# Reshaping a minibinder's interface with a prevent-host-death protein

The target, a prevent-host-death protein from an unclassified Aurantimicrobium: MSVTLERKVFQSSELSRQPLPVFEAATVEPVEITRRDDDTLVLMSKRENDARDRLLELAAQIIAITVEDDPRPLGERCADVFNWMWALDAVDREQCALDLIRASRASFATKKAYLAMTELASWQATAAALADDLSNEPIQWHDINEPVEKP

The starting minibinder: SLKEIKIITGKATVFYKDKKTGEEKEKNVQYSHPVPVEKGGELTPKMIRTLVRKIIEKIREQLQ

Computed backbone of the complex, before any changes:
Amino acid sequence: MSVTLERKVFQSSELSRQPLPVFEAATVEPVEITRRDDDTLVLMSKRENDARDRLLELAAQIIAITVEDDPRPLGERCADVFNWMWALDAVDREQCALDLIRASRASFATKKAYLAMTELASWQATAAALADDLSNEPIQWHDINEPVEKP
Amino acid sequence: SLKEIKIITGKATVFYKDKKTGEEKEKNVQYSHPVPVEKGGELTPKMIRTLVRKIIEKIREQLQ
Repeated sequence: MSVTLERKVFQSSELSRQPLPVFEAATVEPVEITRRDDDTLVLMSKRENDARDRLLELAAQIIAITVEDDPRPLGERCADVFNWMWALDAVDREQCALDLIRASRASFATKKAYLAMTELASWQATAAALADDLSNEPIQWHDINEPVEKP
Repeated sequence: SLKEIKIITGKATVFYKDKKTGEEKEKNVQYSHPVPVEKGGELTPKMIRTLVRKIIEKIREQLQ
């Protein structure tokens, strides 16, 4: 990555005098708060902080999975840790595992936790829908006379 | 938790094998299926593709 990531920087005195611009900036993305004789602090939304914590947890679980000497498909190995993946079939389990790894790598490379967290939430919602509706309800359909070219 | 119902609808050509004759056949279908999601949740394109594939698999099983 050759792009310099720019973060807005505020002095602690700016936060004291005019807090609203600092809060608005911090809501968009993390900002730095410099202090004269102390370490620089980072200010971010709770949503951003929670997403980063969840990303760290996901990455730790992926590392634990990948370091094991286990010949099973990656999707099965991931499903033993993320049990909701067992609602997916084998093809979807494998794709989910790959998507989570790729999204996590993208999140670390860009420092945008939402890339991984959006992917995780989407697969979890898919798994939940498959467990609830598609296993329990017959499909409502009817015949039409002509072929349709899309799924 | 609170859930809301979204509807997946679409048209497809379903290919299946007739168990009585062994012939490969096709049927053009229009389908509709409710999907509960968390309130405020969205159906992403990946989610829709996965769910549609499963819907079509179930229709195929019903045809066979």

The site combined a target helix bearing T126, A129 and L130, a loop running through I139, and a strand containing W141 and H142. The binder's helix lay across these elements, while its second strand paired with the target's backbone. All structures and effects on binding described here were computed, not measured in a laboratory.

Residues numbered up to 64 belong to the binder, and higher numbers to the target. Each mutant was made from the best design so far and compared with it.

## The binder's helix and the surface beneath it

T50F replaced a helix threonine that rested on target T126. The mutant was predicted to be less able to bind and was not carried forward. It could not be placed reliably on the target, perhaps because a rigid aromatic ring was too bulky for this spot.

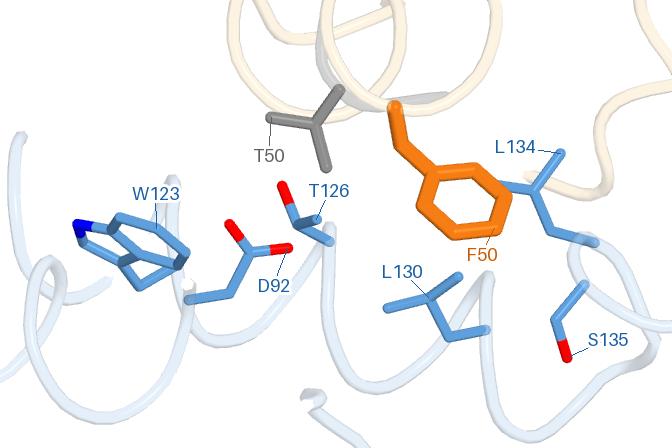
T50F near target W123, T126 and L130, with the old side chain gray, the new one orange and target residues blue. Only one of the repeated predictions is pictured each time, with dashes for its possible hydrogen bonds; the text counts only contacts that most of the models share.

I55M/I59V changed helix residues that both touched target I139, with I55 also reaching L134 and I59 reaching W141. The predicted binding outlook was neutral, so both isoleucines stayed. Methionine and valine kept the same partners, suggesting that this nonpolar patch tolerated modest changes of shape.

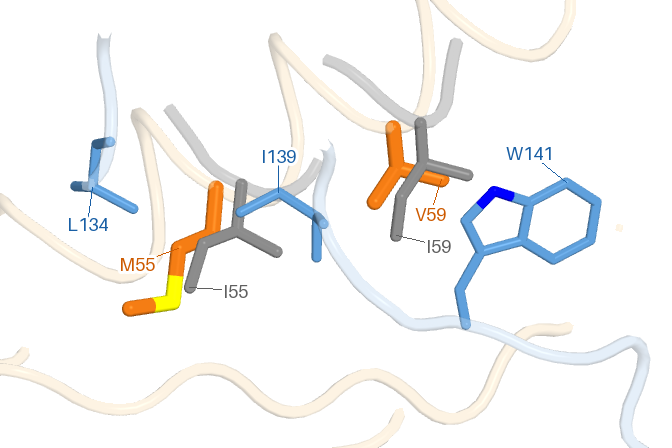
I55M and I59V beside target L134, I139 and W141.

I7Y/L51F paired a first-strand position that had no consistent contact with a helix leucine lying against target A129, L130 and L134. The modelled complex appeared more stable, and this became the best design so far. Y7 made no lasting contact either, while F51 covered A129, L130 and D133. Binder Q30 and P36 picked up contacts, although S32 and K58 lost hydrogen bonds. The ring's broad face may have suited the target helix, but neither replacement was tested alone.

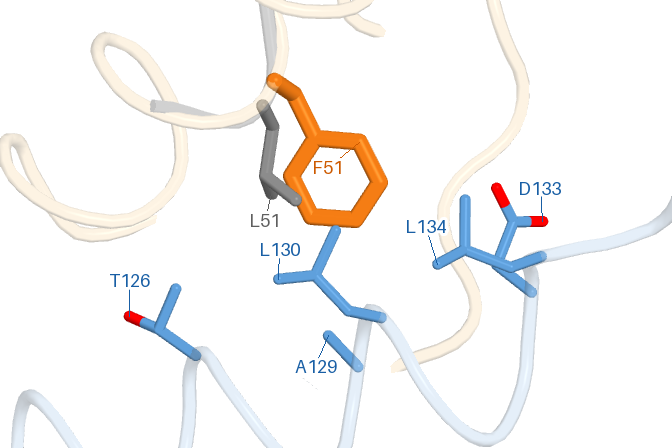
L51F with target A129, L130, D133 and L134.

## The strands and the adjoining helix face

Q30R altered a second-strand glutamine that touched target H142 and I144 and hydrogen-bonded to H142, including backbone to backbone. The mutant was expected to bind about as well and was set aside. Arginine retained only the backbone bond, which suggests that strand pairing mattered more here than the side chain.

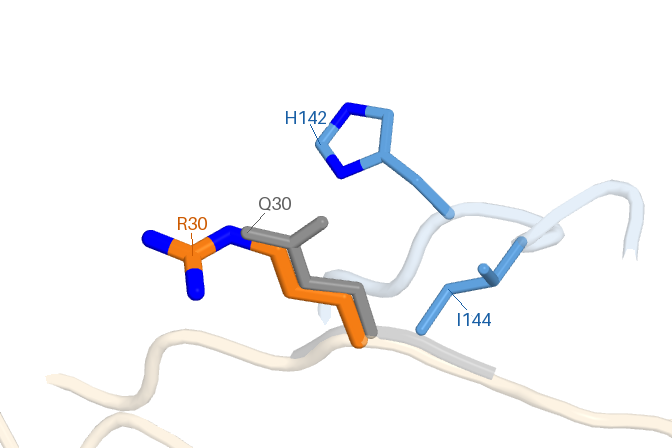
Q30R beside target H142 and I144.

E26W replaced a second-strand glutamate lying against target V148. Its computed effect on binding was neutral, and E26 stayed. Tryptophan found no regular partner, while binder K54 exchanged contact with L130 for a salt bridge to D133. A large nonpolar surface probably offered little with nothing to bury it against.

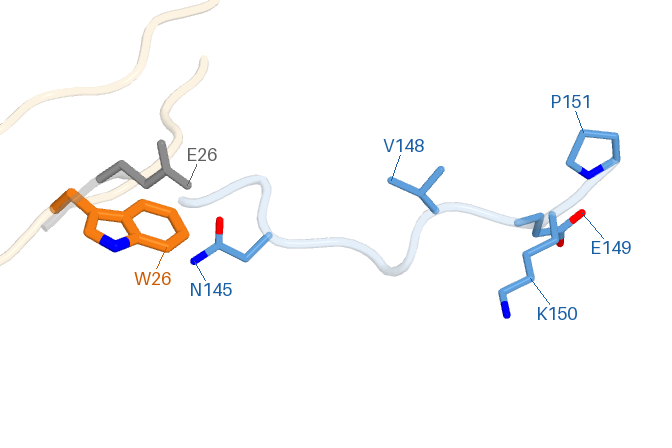
E26W near target N145, V148 and P151.

F51K put a charge in place of the helix ring covering target A129, L130 and D133. The predicted complex appeared less stable, so F51 remained. Lysine touched only L130 and formed no salt bridge with D133. Unlike leucine or phenylalanine, it probably covered the patch poorly and brought a charge that was costly to bury.

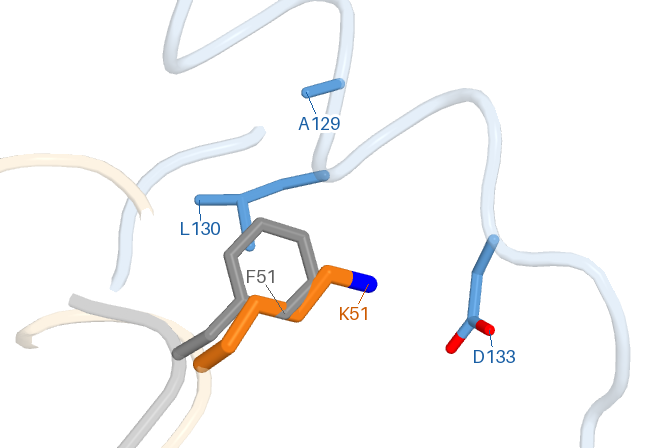
F51K with target A129, L130 and D133.

K3H changed the first-strand lysine that formed a salt bridge with target D132. The mutant was predicted to be just as able to bind and was not adopted. Histidine lay against D132 and hydrogen-bonded to it, and binder S32 regained its backbone bond to Q140. A polar partner for the aspartate seemed sufficient, even without a full charge.

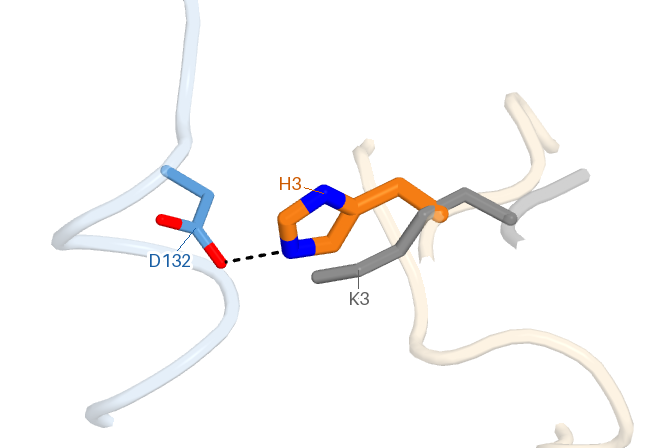
K3H beside target D132.

## Along the binder's helix

T50I replaced the threonine that now touched target T126 and L130. The predicted binding outlook was positive, and this became the best design so far. Isoleucine kept L130 and reached D92 and W123 in place of T126. It branches close to the backbone like threonine, but exchanges the hydroxyl for a nonpolar group. It probably filled space that threonine left open and that phenylalanine had been too bulky to use.

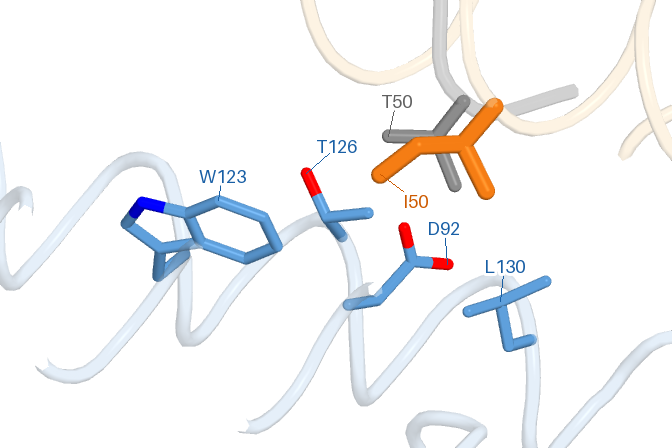
T50I among target D92, W123, T126 and L130.

K58M/I59W changed neighboring helix residues. K58 hydrogen-bonded to the backbone of target S135 and touched I139, while I59 rested on I139 and W141. The modelled complex appeared far less stable, and the mutant was discarded. M58 touched S135 and I139 without the hydrogen bond, and W59 kept isoleucine's partners. The binder shifted, however, losing N28's backbone bond to I144 and nearby strand contacts. Crowding by tryptophan, loss of lysine's bond, or both could have been responsible.

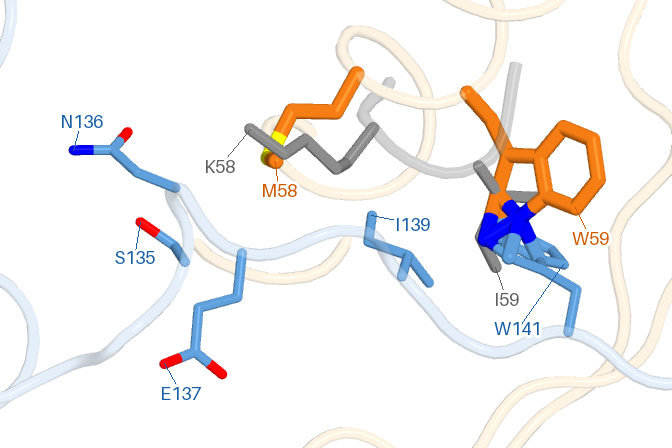
K58M and I59W near target S135, I139 and W141.

Q62E altered a glutamine at the helix's end that touched target P138 and I139 and hydrogen-bonded to the I139 backbone. The mutant was predicted to be much less able to bind and was dropped. No dependable arrangement of the complex emerged. Glutamate cannot normally donate a hydrogen bond, and its charge may have been unwelcome beside this acidic stretch of target.

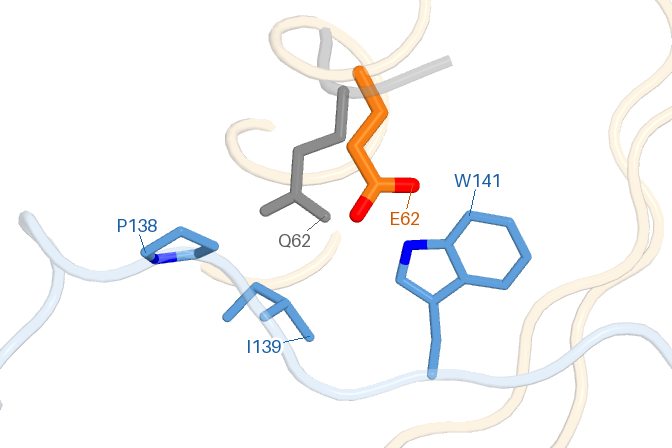
Q62E, overlaid on the earlier design's pose, with target P138, I139 and W141.

## The margins of the interface

P36A/Q62E combined that replacement with removal of a second-strand proline resting on target D132 and D133. The computed binding outlook was neutral, and neither change was kept. A36 touched D132, and E62 only grazed W141. Binder I5 and S32 gained contacts while K27 and N28 lost some. Alanine may have allowed an adjustment that offset the glutamate, so Q62's hydrogen bond was apparently not indispensable.

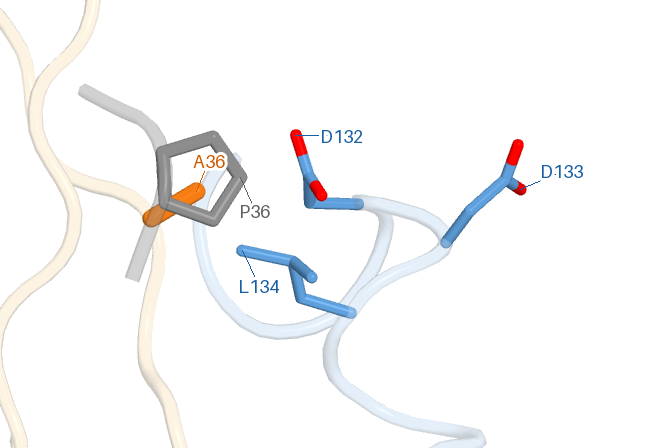
P36A near target D132, D133 and L134.

T13P replaced a first-strand threonine that only brushed target V148. The predicted complex appeared much less stable, and T13 stayed. The binder had no reliable placement. So faint a contact could hardly explain this; more likely proline, with its constrained backbone and missing amide hydrogen, disrupted the binder's own sheet.

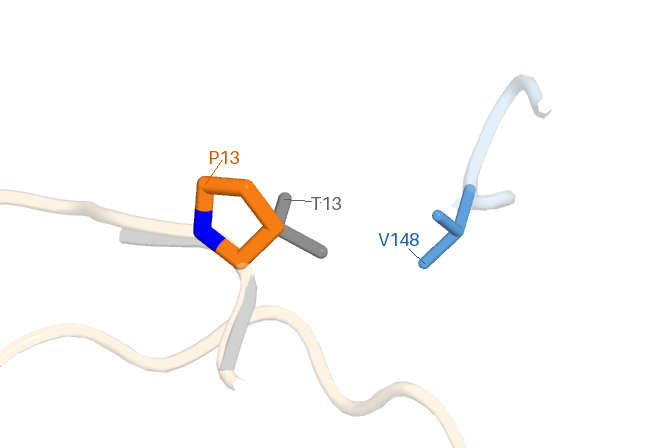
T13P, superimposed on the earlier design's pose, near target V148.

V52T/Q62E changed a helix valine with no consistent target contact, together with the glutamine against P138 and I139. The mutant was expected to bind far less well and was rejected. Its position on the target was uncertain, as with Q62E alone, so threonine seemed not to compensate for the glutamate.

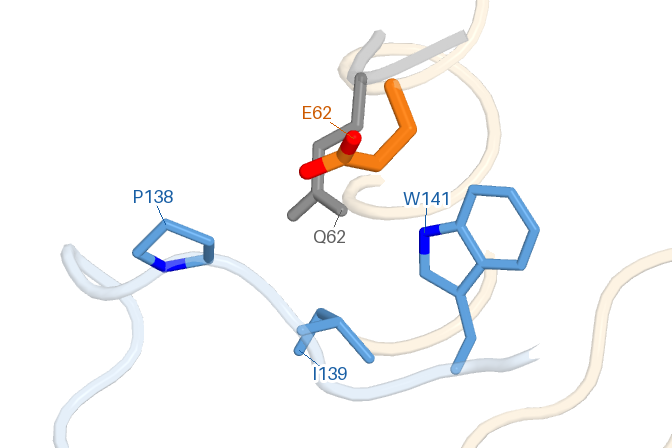
Q62E, laid onto the earlier design's pose, beside target P138, I139 and W141.

Y31G/M47F replaced a second-strand tyrosine that skimmed target Q140 and W141 and a helix methionine resting on A125 and T126. The predicted binding outlook was strongly negative, and both were discarded. G31 made only faint contacts, and F47 moved onto A129 and L130. The binder shifted, gaining bonds through S32 but losing contacts through K3, K11 and K27. Glycine may have loosened the strand, or the ring may have displaced the helix; their effects could not be separated.

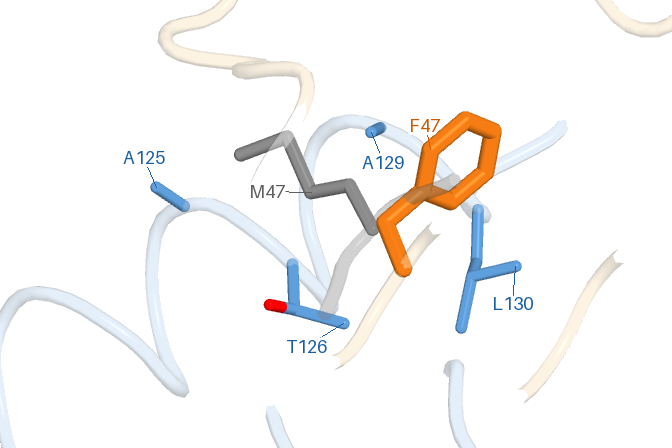
M47F with target A125, T126, A129 and L130.

V52T was next made alone, at the helix position with no regular target partner. The modelled complex appeared as stable as the best design so far, which was retained. Threonine also stayed clear of the target, and its similar shape probably made it easy to accommodate. This pointed to Q62E as the main liability in their earlier pairing.

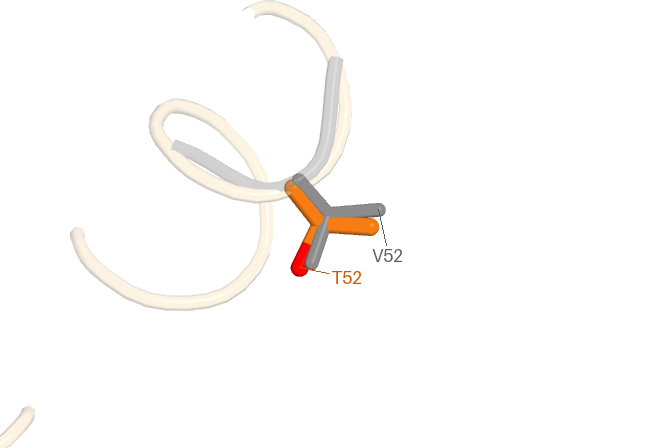
V52T, with no target residue close enough to be drawn.

## Both edges of the paired strand and the helix beside it

E26V/M47Q changed the strand glutamate, now without a steady partner, and the methionine on target A125 and T126. The mutant was predicted to be less able to bind and was not kept. V26 made no lasting contact, while Q47 hydrogen-bonded to T126 but left A125. Despite gains at I5, Y31 and S32, binder H33, P36 and F51 all lost hold of D133. Reduced nonpolar coverage at position 47 was a plausible cause, though E26V may have contributed.

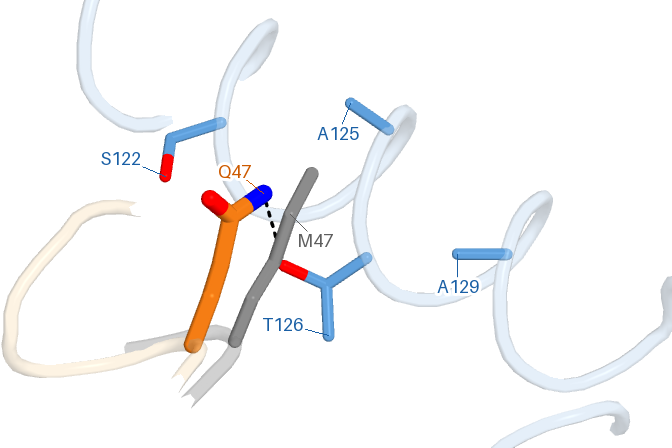
M47Q near target S122, A125, T126 and A129.

P36A/V52T replaced the proline on target D132 and D133 and the valine outside the interface. The computed binding outlook was positive, and the mutant became the best design so far. A36 only grazed A129, and T52 still had no consistent contact. Binder S32 recovered its backbone bond to Q140 and H33 reached I139, while Q62 lost its packing there. Removing proline may have eased strand pairing, since that S32 bond also appeared with P36A/Q62E. V52T alone had been neutral, but P36A was never tested singly, so the gain may have required both.

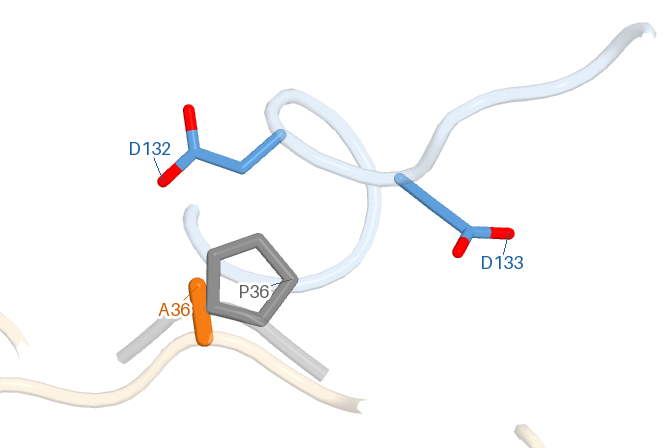
P36A beside target D132 and D133.

S32D/I55A changed the strand serine whose backbone bonded to target Q140 and the helix isoleucine resting on I139. The predicted complex appeared about equally stable, and the mutant was not adopted. D32 kept the backbone bond, A55 made only light contact with I139, and binder K54 lost its salt bridge to D89. Other residues surrounding I139 may have made a large side chain at position 55 dispensable.

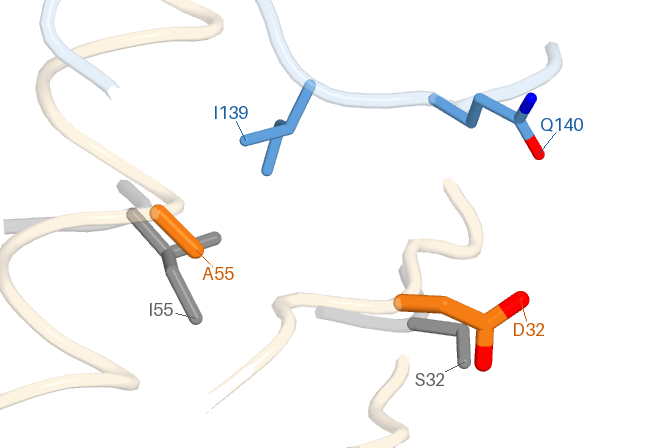
S32D and I55A with target I139 and Q140.

## The interface as a whole

The best design overall carried I7Y/P36A/T50I/L51F/V52T. It was predicted to bind far better than the starting minibinder, with a confidently modelled interface.

Its sequence: SLKEIKYITGKATVFYKDKKTGEEKEKNVQYSHPVAVEKGGELTPKMIRIFTRKIIEKIREQLQ

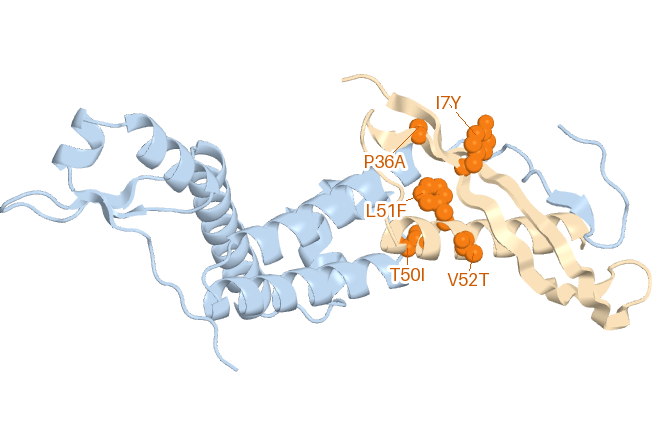
The final complex, with the target pale blue, the binder pale orange and side chains that differ from the start shown as orange spheres.

The predictions favored nonpolar coverage of the target's helix: a medium-sized, branched side chain at binder position 50 against W123 and L130, phenylalanine at 51 over A129 and L130, and methionine retained at 47 on A125 and T126. Around this patch, binder K46, R53, K54 and K3 met target E119, D92, D89 and D132 with positive charges, although histidine also served at position 3.

They also favored an intact strand, pairing through the backbone of binder N28, Q30 and S32 with target I144, H142 and Q140, with latitude in the side chains at 30 and 32. Alanine at 36 was favored alongside threonine at 52. Target I139 and W141 were covered by moderately sized nonpolar residues at 55, 59 and 63, with 55 the most forgiving of those varied, while K58 and Q62 supplied hydrogen bonds to the target's loop.

The predictions argued against phenylalanine at 50, lysine at 51, proline at 13 and, unless accompanied by P36A, glutamate at 62. K58M/I59W, Y31G/M47F and E26V/M47Q were also disfavored, but only as pairs.